Student: The target is an RRM domain-containing protein from Trypanosoma, possibly just one domain of it.

Target sequence: MSNRVCIRCPNSVSDEQALLRICSSFGDITDFSLLNSTSGSTTECAFQVEYEEAEDAVAAAGNMNGMEFDGSHLRVFVMRTGK

Starting nanobody, numbered sequentially along the chain: QVQLVESGGGLVQPGGSLRLSCAASGIDISDAALGWYRQAPGKQRELVARSFIRRPPRYADSVKGRFTISRDNDKSTVYLQMNSLKPEDTAVYYCNILIVFRGSGSYIDSWGQGTQVTVSS

Folding the sequences together gives this model.
């Protein structure tokens, strides 16, 4: 189980900083990687977020999965170790 | 829906102190992620300090040891104590309150209008 969370956005993300603020509400972030925020996808991560504590990653995924953000619904889950 | 009003900014000499306040009306901030951000002319808005419910606060490296974020939940107010101010701290300071409503998939992300801090000799 990794401390890293994948966020998939069906639509392009217009406000990356707002998404980072939402993620930050669950705990300290050690890495925030912008992978593909300008192209909508249900199969690729738009962002990856690493938390200092694995329990915060679990909380983020549990609360953000299905969340309405910027006119679409996010798919958020804890990533497998090593990727 | 949520109204945030910052105050406490102004003109101060290098080495001086200011205390910023951000009064939130219409919301209980007990479960909120709280933050102070700043934006200098021609620059992007940057995080200064963030308060968590169950974690120690996080500060930008440039302000560690000089600035302190705090909250008063009874008054729904967020503070930023700024000590040992430097000219590079000159910016408009914004408070941010973010609440994620567990189970519903919704959130509040509210900003104040900003308060000017100017540090000049």
């Amino acid at each position: 189980m990794s401390n890293r969370v994948c966020i998939r956005c069906p639509n392009s993300v217009s406000d990356e900083q707002a998404l980072l603020r939402i993620c930050s509400s669950f705990g300290d972030i050690t890495d925030f990687s912008l992978l593909n925020s300008t192209s909508g996808s249900t199969t690729e991560c738009a962002f990856q977020v690493e938390y200092e504590e694995a329990e915060d990653a679990v909380a983020a995924a549990g609360n953000m999965n299905g969340m309405e953000f910027d006119g679409s619904h996010l798919r958020v889950f804890v990533m497998r170790t090593g990727k | 829906q949520v109204q945030l009003v910052e105050s406490g900014g102004g003109l101060v000499q290098p080495g001086g102190s200011l205390r910023l306040s951000c009064a939130a009306s219409g919301i209980d901030i007990s479960d909120a992620a709280l933050g102070w951000y700043r934006q200098a002319p021609g620059k992007q808005r940057e995080l200064v300090a963030r308060s968590f419910i169950r974690r120690p606060p996080r500060y930008a490296d440039s302000v560690k040891g000089r600035f302190t974020i705090s909250r008063d939940n009874d008054k729904s107010t967020v503070y930023l104590q700024m000590n040992s101010l430097k000219p590079e701290d000159t910016a408009v300071y914004y408070c941010n309150i973010l609440i994620v409503f567990r189970g519903s998939g919704s959130y509040i992300d509210s900003w104040g209008q900003g308060t000017q801090v100017t540090v000049s000799s």

Tutor: The structures and effects described here are a structural model's predictions, plausible but unverified by measurement.

Student: The first variant is N96S+Y107F+D109L, in the binder's CDR3 loop. Asn96 grazes target Arg21, Asp109 forms a salt bridge with it, and Tyr107 rests on target Ile22, Met67 and Phe69. Is the variant stickier?

Tutor: No, it is predicted to be less sticky, so the starting design remains our reference. No reliable binding arrangement emerges. Leucine cannot pair with arginine's charge, a plausible cause, though the substitutions aren't separated.

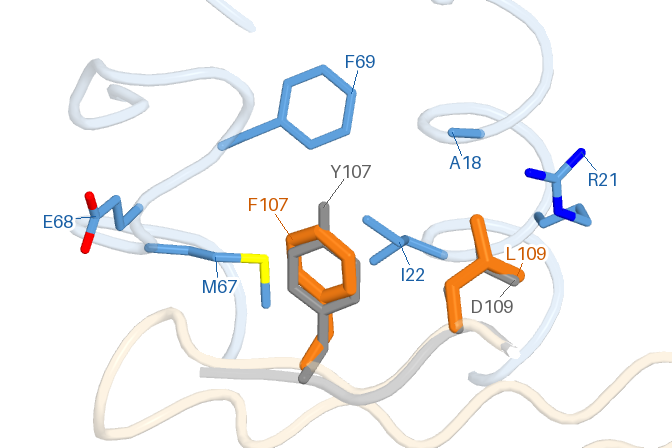
Y107F and D109L overlaid on the reference pose near target Arg21, Ile22 and Phe69, with old side chains gray, new ones orange and target residues blue. Only one of the repeated predictions is pictured each time, with dashes for its possible hydrogen bonds; the discussion ignores those that don't recur across predictions.

Student: In N96Q+L98Q+V100Y, also in CDR3, Asn96 skims target Arg21, Leu98 lies against Arg21 and Ile22, and Val100 against Phe26 and Met67. How well does this bind?

Tutor: Probably less well than before, and its placement is uncertain. A polar glutamine and a bulky tyrosine may fit poorly where compact, greasy side chains sit.

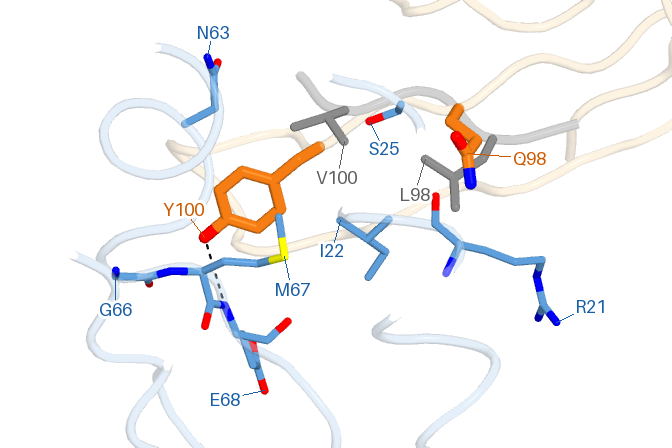
V100Y and L98Q near target Arg21, Ile22 and Met67.

Student: In CDR2, Arg55 touches target Glu53 and pairs with Glu55 and Asp56, while Arg58 pairs with target Asp28. Is R55Y+R58Y bad news for binding?

Tutor: Yes, predicted binding suffers, and the model cannot place the binder with confidence. Uncharged tyrosines cannot make salt bridges, which this acidic surface seems to reward.

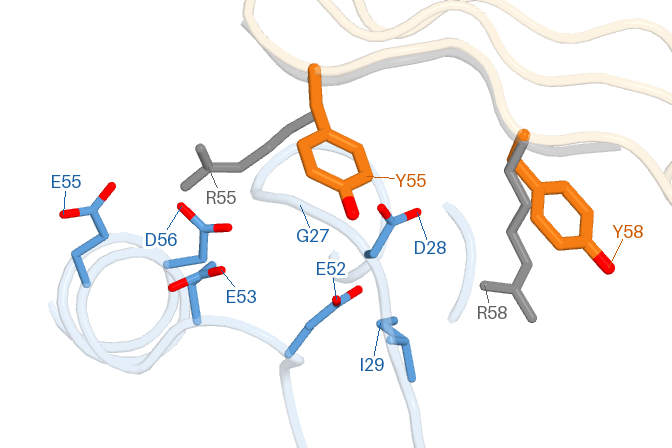
R55Y and R58Y overlaid on the reference pose near target Asp28, Glu55 and Asp56.

Student: Arg50 in CDR2 leans on target Ser24, and Arg102 in CDR3 on target Asn63. Does R50N+R102M make a weaker binder?

Tutor: Yes, weaker in the prediction, with no dependable pose. Losing positive charge against an acidic target might matter, but these contacts don't settle the cause.

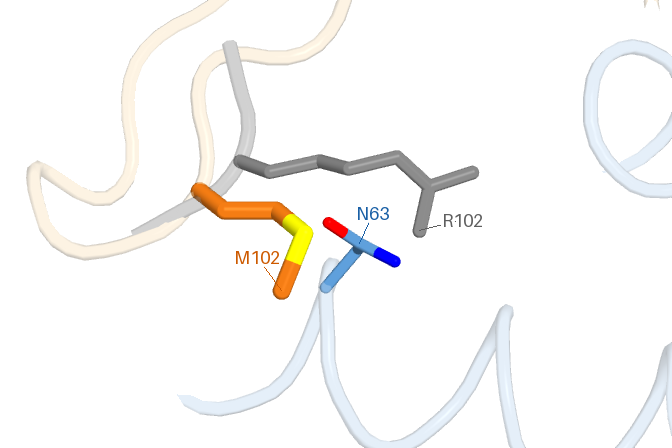
R102M beside target Asn63.

Student: Val100 meets target Phe26 and Met67, and Tyr107 meets Ile22, Met67 and Phe69. Compared with the reference, does V100S+Y107W improve binding?

Tutor: No, computed binding declines, and the docking is unresolved. Serine offers this hydrophobic patch little, and tryptophan may be too large for it.

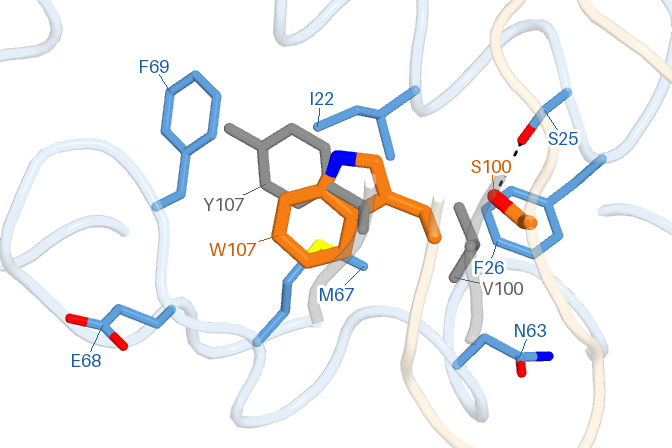
V100S and Y107W near target Phe26, Met67 and Phe69.

Student: N96S+Y107W keeps Val100, replacing the asparagine that brushes target Arg21 and the tyrosine over Ile22, Met67 and Phe69. Is that stickier?

Tutor: No, it is expected to be less sticky, again without a trustworthy pose. Tryptophan is a recurring suspect, but N96S also appears in an earlier unfavorable variant.

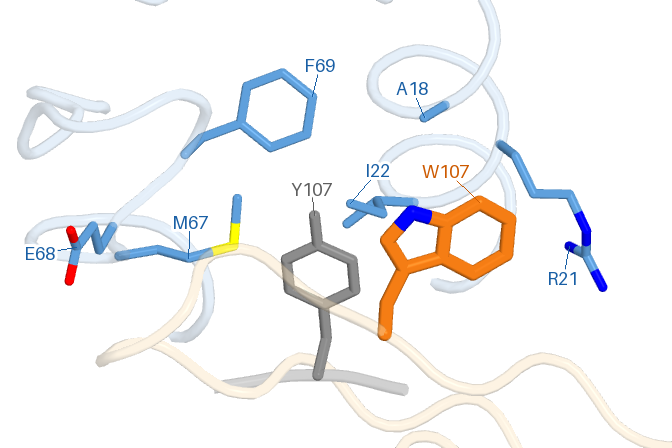
Y107W near target Ile22, Met67 and Phe69.

Student: R50W+V100Y+R102H changes the binder residues facing target Ser24, the Phe26 and Met67 patch, and Asn63, respectively. How well does it bind?

Tutor: Probably less well than the reference, with no clear seat on the target. The added rings could crowd the interface, and positive charge is lost too.

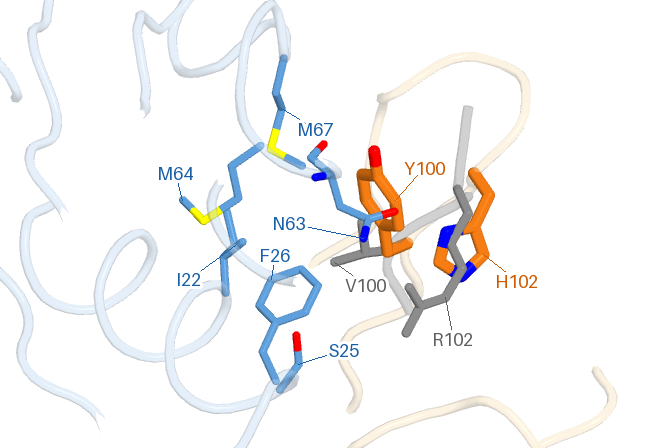
V100Y and R102H overlaid on the reference pose near target Phe26, Asn63 and Met67.

Student: Ala33 in CDR1 sits against target Ser25, and Leu98 against target Arg21 and Ile22. Is A33Q+L98E bad news?

Tutor: Yes, modelled binding suffers and the arrangement is doubtful. Glutamate might seem a natural partner for Arg21, but this spot may need leucine's nonpolar surface. Glutamine could also overfill alanine's space.

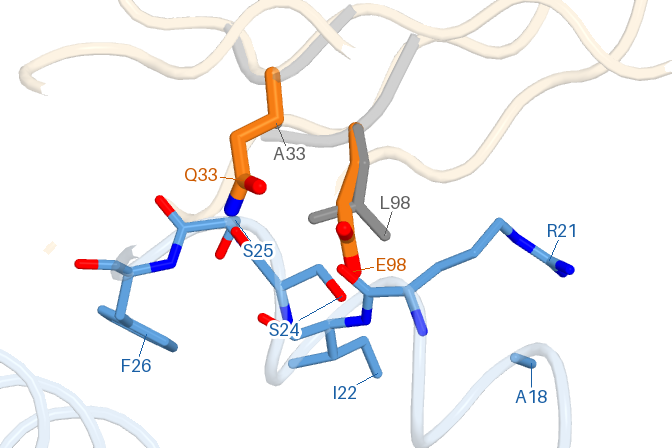
L98E and A33Q overlaid on the reference pose near target Arg21, Ile22 and Ser25.

Student: In CDR3, Val100 touches target Phe26 and Met67, while Gly103 has no lasting contact. Does V100D+G103S weaken binding?

Tutor: Yes, the prediction is weaker, and no convincing complex forms. Burying aspartate's charge against hydrophobic side chains is usually costly, though serine could also disturb the loop.

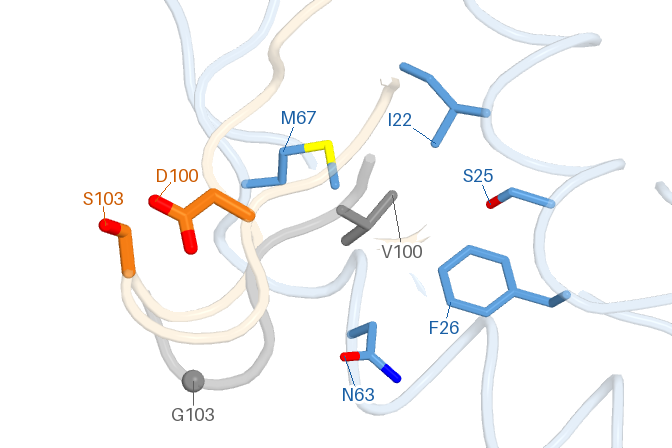
V100D and G103S near target Phe26 and Met67.

Student: Neither Arg54 nor Pro56, in the binder's CDR2, touches the target consistently. Does R54H+P56G improve on the reference?

Tutor: Yes, predicted binding improves, and this becomes the reference. The binder shifts, and His54 hydrogen-bonds to target Asp56 and the backbone of Phe26, nestling among those residues, Glu55 and Ala59. Binder Arg50 gains a salt bridge to target Asp28 and a hydrogen bond to Ser24's backbone, while binder Arg55 loses its bridge to Glu55. Histidine's new bonds offer a likely explanation, and Gly56, still without steady contact, may let the loop adjust.

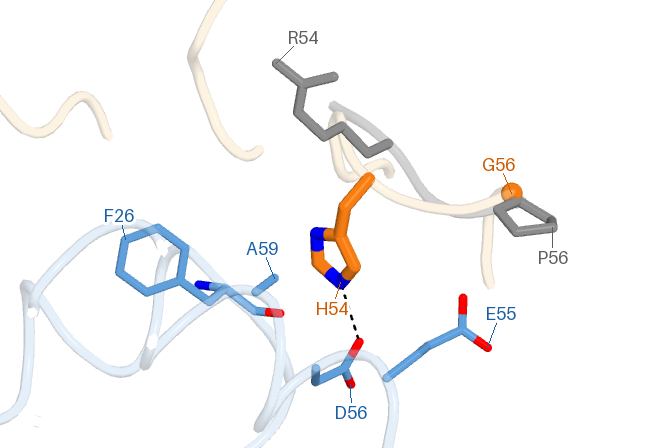
R54H and P56G near target Phe26, Glu55, Asp56 and Ala59, with the old binder overlaid on the new pose.

Student: Binder Arg55 now lies against target Glu55 and pairs with Asp56, and Gly105 in CDR3 makes a backbone hydrogen bond with target Glu68. Is R55S+G105D stickier?

Tutor: No, it is predicted to be far less sticky, and its position is unreliable. Serine gives up the charge pairing, and aspartate may be repelled by Glu68.

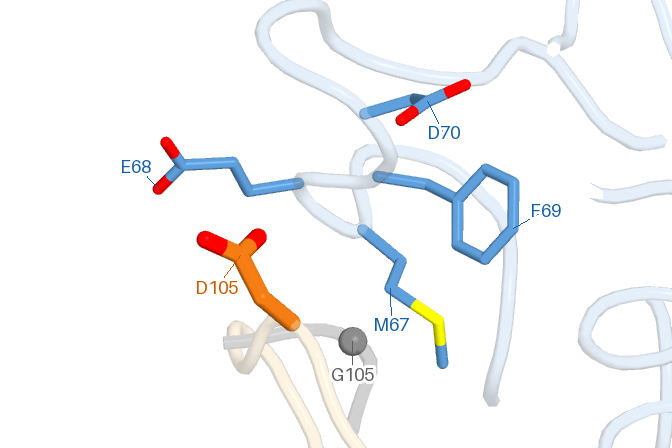
G105D overlaid on the reference pose near target Glu68 and Asp70.

Student: Arg50 bonds to target Ser24's backbone and pairs with Asp28, while Arg58 pairs with target Asp28 and Glu52. After R50E+R58S, how well does the binder bind?

Tutor: Probably far less well, with no credible pose. Asp28 loses its positive partners and would face a like charge, which suggests that charge matching matters here.

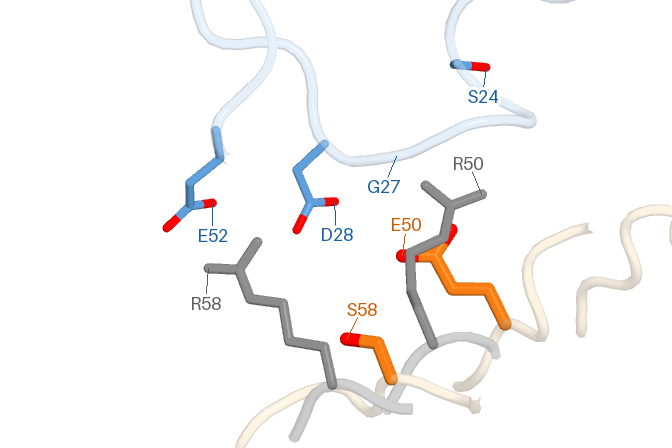
R50E and R58S near target Ser24, Asp28 and Glu52.

Student: Ala33 touches target Ser25, and Arg102 now hydrogen-bonds to target Asn63 and reaches Met67. Is A33G+R102E bad news?

Tutor: Yes, computed binding suffers. Gly33 has no steady contact, and Glu102 only grazes Asn63. The binder shifts, gaining some hydrophobic contact through CDR3, but Arg50 loses its bridge to target Asp28 and His54 its hold on Phe26. Those losses may outweigh the gains.

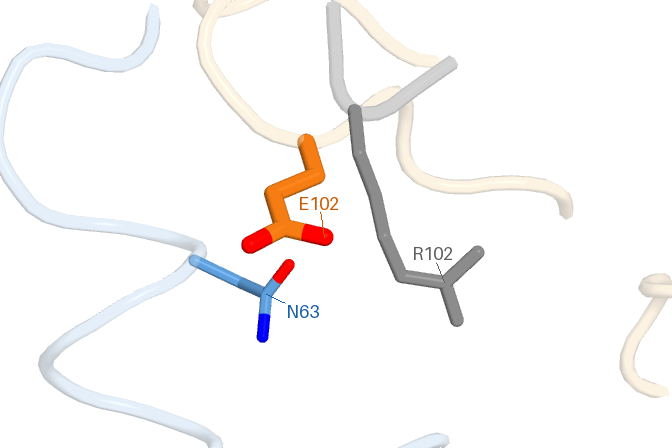
R102E beside target Asn63, with the old binder overlaid on the new pose.

Student: In CDR3, Leu98 rests against target Arg21, Ser24 and Ser25, and Ser104 just brushes target Glu68. Does L98G+S104N make a weaker binder?

Tutor: Yes, much weaker in the model, which finds no secure placement. Glycine probably leaves a gap against the target's helix, although the asparagine's share is unknown.

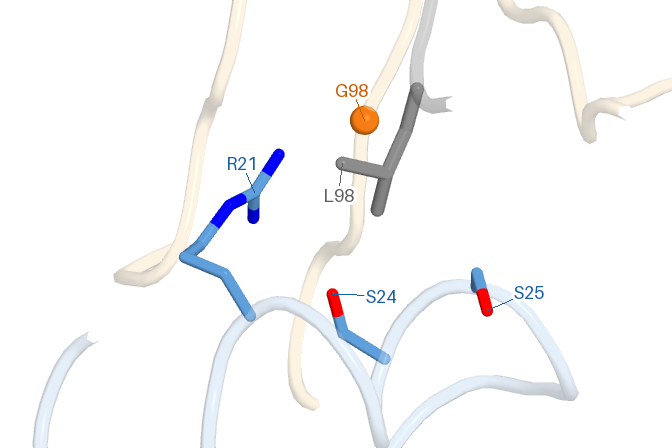
L98G overlaid on the reference pose near target Arg21, Ser24 and Ser25.

Student: In CDR2, Phe52 covers target Ser25, Phe26 and Gly27, and Arg58 pairs with target Asp28 and Glu52. Does F52L+R58K improve on the reference?

Tutor: Yes, predicted binding improves greatly, making this the reference. Leu52 keeps target Ser25 and Gly27, while Lys58 keeps the salt bridges and settles against Asp28. Binder Arg55 regains target Glu53 and its bridge to Glu55, though His54 loses some packing. Slimmer side chains of similar character may seat the loop better, but the contacts don't fully explain so large a gain.

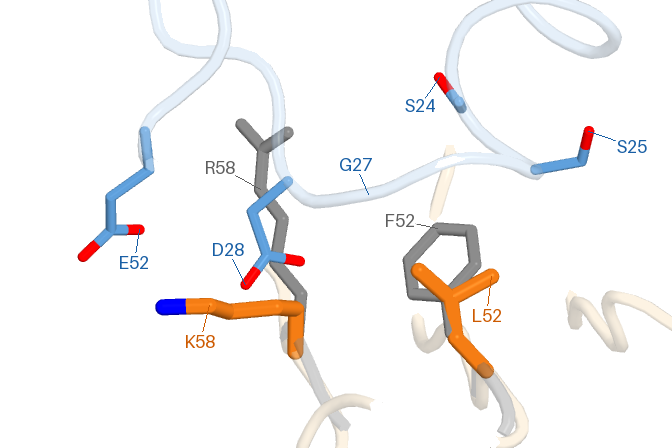
F52L and R58K near target Ser25, Gly27, Asp28 and Glu52, with the old binder overlaid on the new pose.

Student: Val100 touches target Phe26, and Gly105 now only skims target Asn63, Met67 and Glu68. Is V100I+G105Y stickier?

Tutor: No, it is predicted to be about equally sticky, so the reference stays. Ile100 keeps Phe26, and Tyr105 lies against Asn63 and Met67. Both seem to be accommodated, without a net benefit.

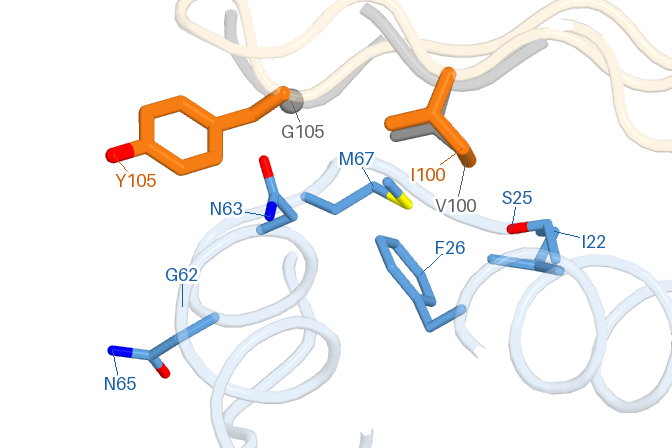
V100I and G105Y near target Phe26, Asn63 and Met67.

Student: Arg102 grazes target Asn63, Gly105 skims Asn63, Met67 and Glu68, and Tyr107 rests on Ile22, Met67 and Phe69. How well does R102P+G105Y+Y107F bind?

Tutor: Probably better than before, and it becomes the reference. Pro102 sits against target Asn63, while Tyr105 meets Gly66 and makes a backbone hydrogen bond with Glu68. Phe107 keeps tyrosine's contacts, and Lys58 loses its bridge to target Glu52. Proline may stiffen CDR3 in a shape that suits this target strand, but no substitution can be credited alone.

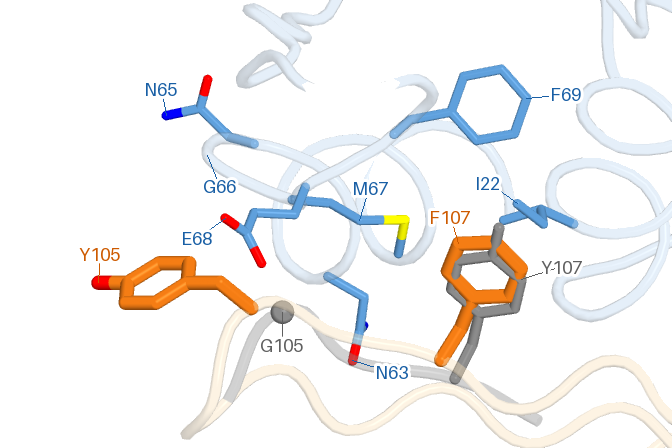
Y107F and G105Y near target Ile22, Gly66, Met67, Glu68 and Phe69.

Student: Val100 contacts target Phe26 and Met67, and Phe107 contacts Ile22, Met67 and Phe69. Is V100I+F107Y bad news?

Tutor: No, the prediction is neutral, and the reference stays. Both new residues keep the same partners, so the patch appears to tolerate an extra methyl group and a hydroxyl.

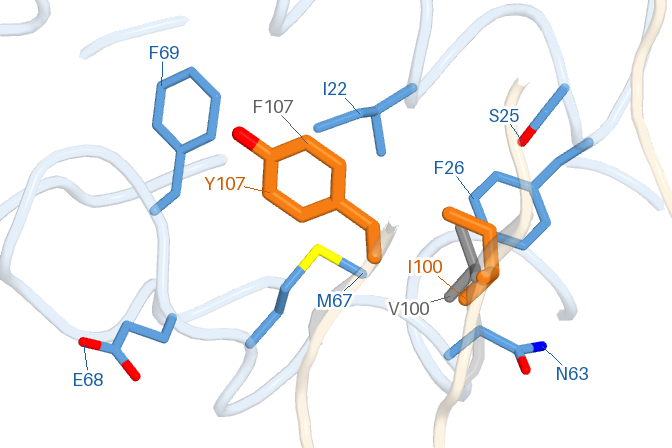
V100I and F107Y near target Phe26, Met67 and Phe69.

Student: Leu98 lies against target Arg21 and Ile22, and Phe107 against Ile22, Met67 and Phe69. Does L98F+F107Y weaken binding?

Tutor: Yes, it is expected to be far weaker, with no well-defined pose. Tyrosine at 107 is tolerated in the previous variant, so suspicion falls on Phe98, whose rigid ring may not fit against the helix.

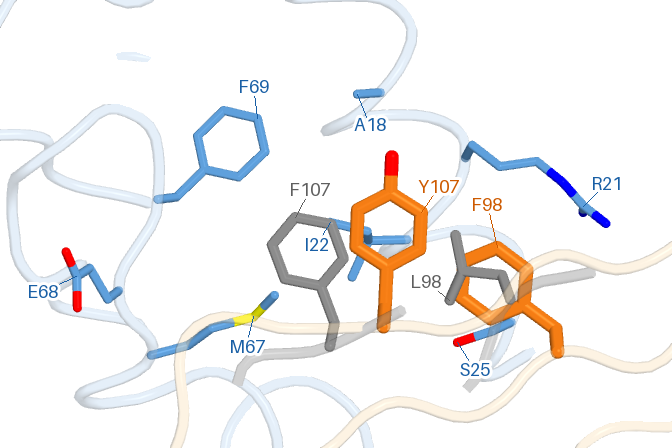
L98F and F107Y overlaid on the reference pose near target Arg21, Ile22 and Phe69.

Student: Which design is best overall, and what does this target want?

Tutor: The best carries F52L+R54H+P56G+R58K+R102P+G105Y+Y107F. It is predicted to bind far better than the start, with a confidently modelled interface.

Final sequence: QVQLVESGGGLVQPGGSLRLSCAASGIDISDAALGWYRQAPGKQRELVARSLIHRGPKYADSVKGRFTISRDNDKSTVYLQMNSLKPEDTAVYYCNILIVFPGSYSFIDSWGQGTQVTVSS

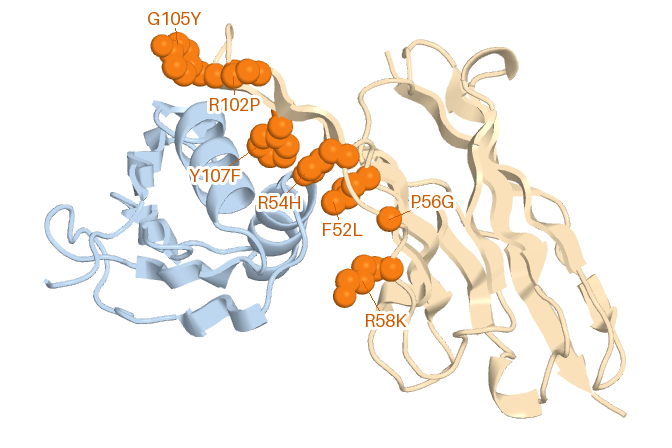
The final complex, with the target pale blue, the binder pale orange and side chains that differ from the start as orange spheres.

Tutor: The predictions favor a positively charged CDR2 facing the target's acidic residues: Arg50 and Lys58 at Asp28, and Arg55 at Glu55 and Asp56. In that loop they also favor Leu52 over target Ser25 and Gly27, and His54 bonding to Asp56 and the backbone of Phe26, with Gly56 nearby.

In CDR3 they favor hydrophobic side chains of the right size: leucine at 98 against target Arg21 and Ile22, valine or isoleucine at 100 against Phe26 and Met67, and phenylalanine or tyrosine at 107 against Ile22, Met67 and Phe69. Pro102 meets target Asn63, and Tyr105's backbone bonds to Glu68. Binder Asp109 pairs with target Arg21, which framework Tyr37 and Trp111 also touch, and Ala33 fits against target Ser25.

The predictions disfavor removing positive charge at binder positions 50, 55 and 58, placing acids at 102 or 105, making 98 or 100 polar, emptying 98, and oversizing 98, 100 or 107. Every variant combines substitutions, so these preferences at individual positions remain inferences.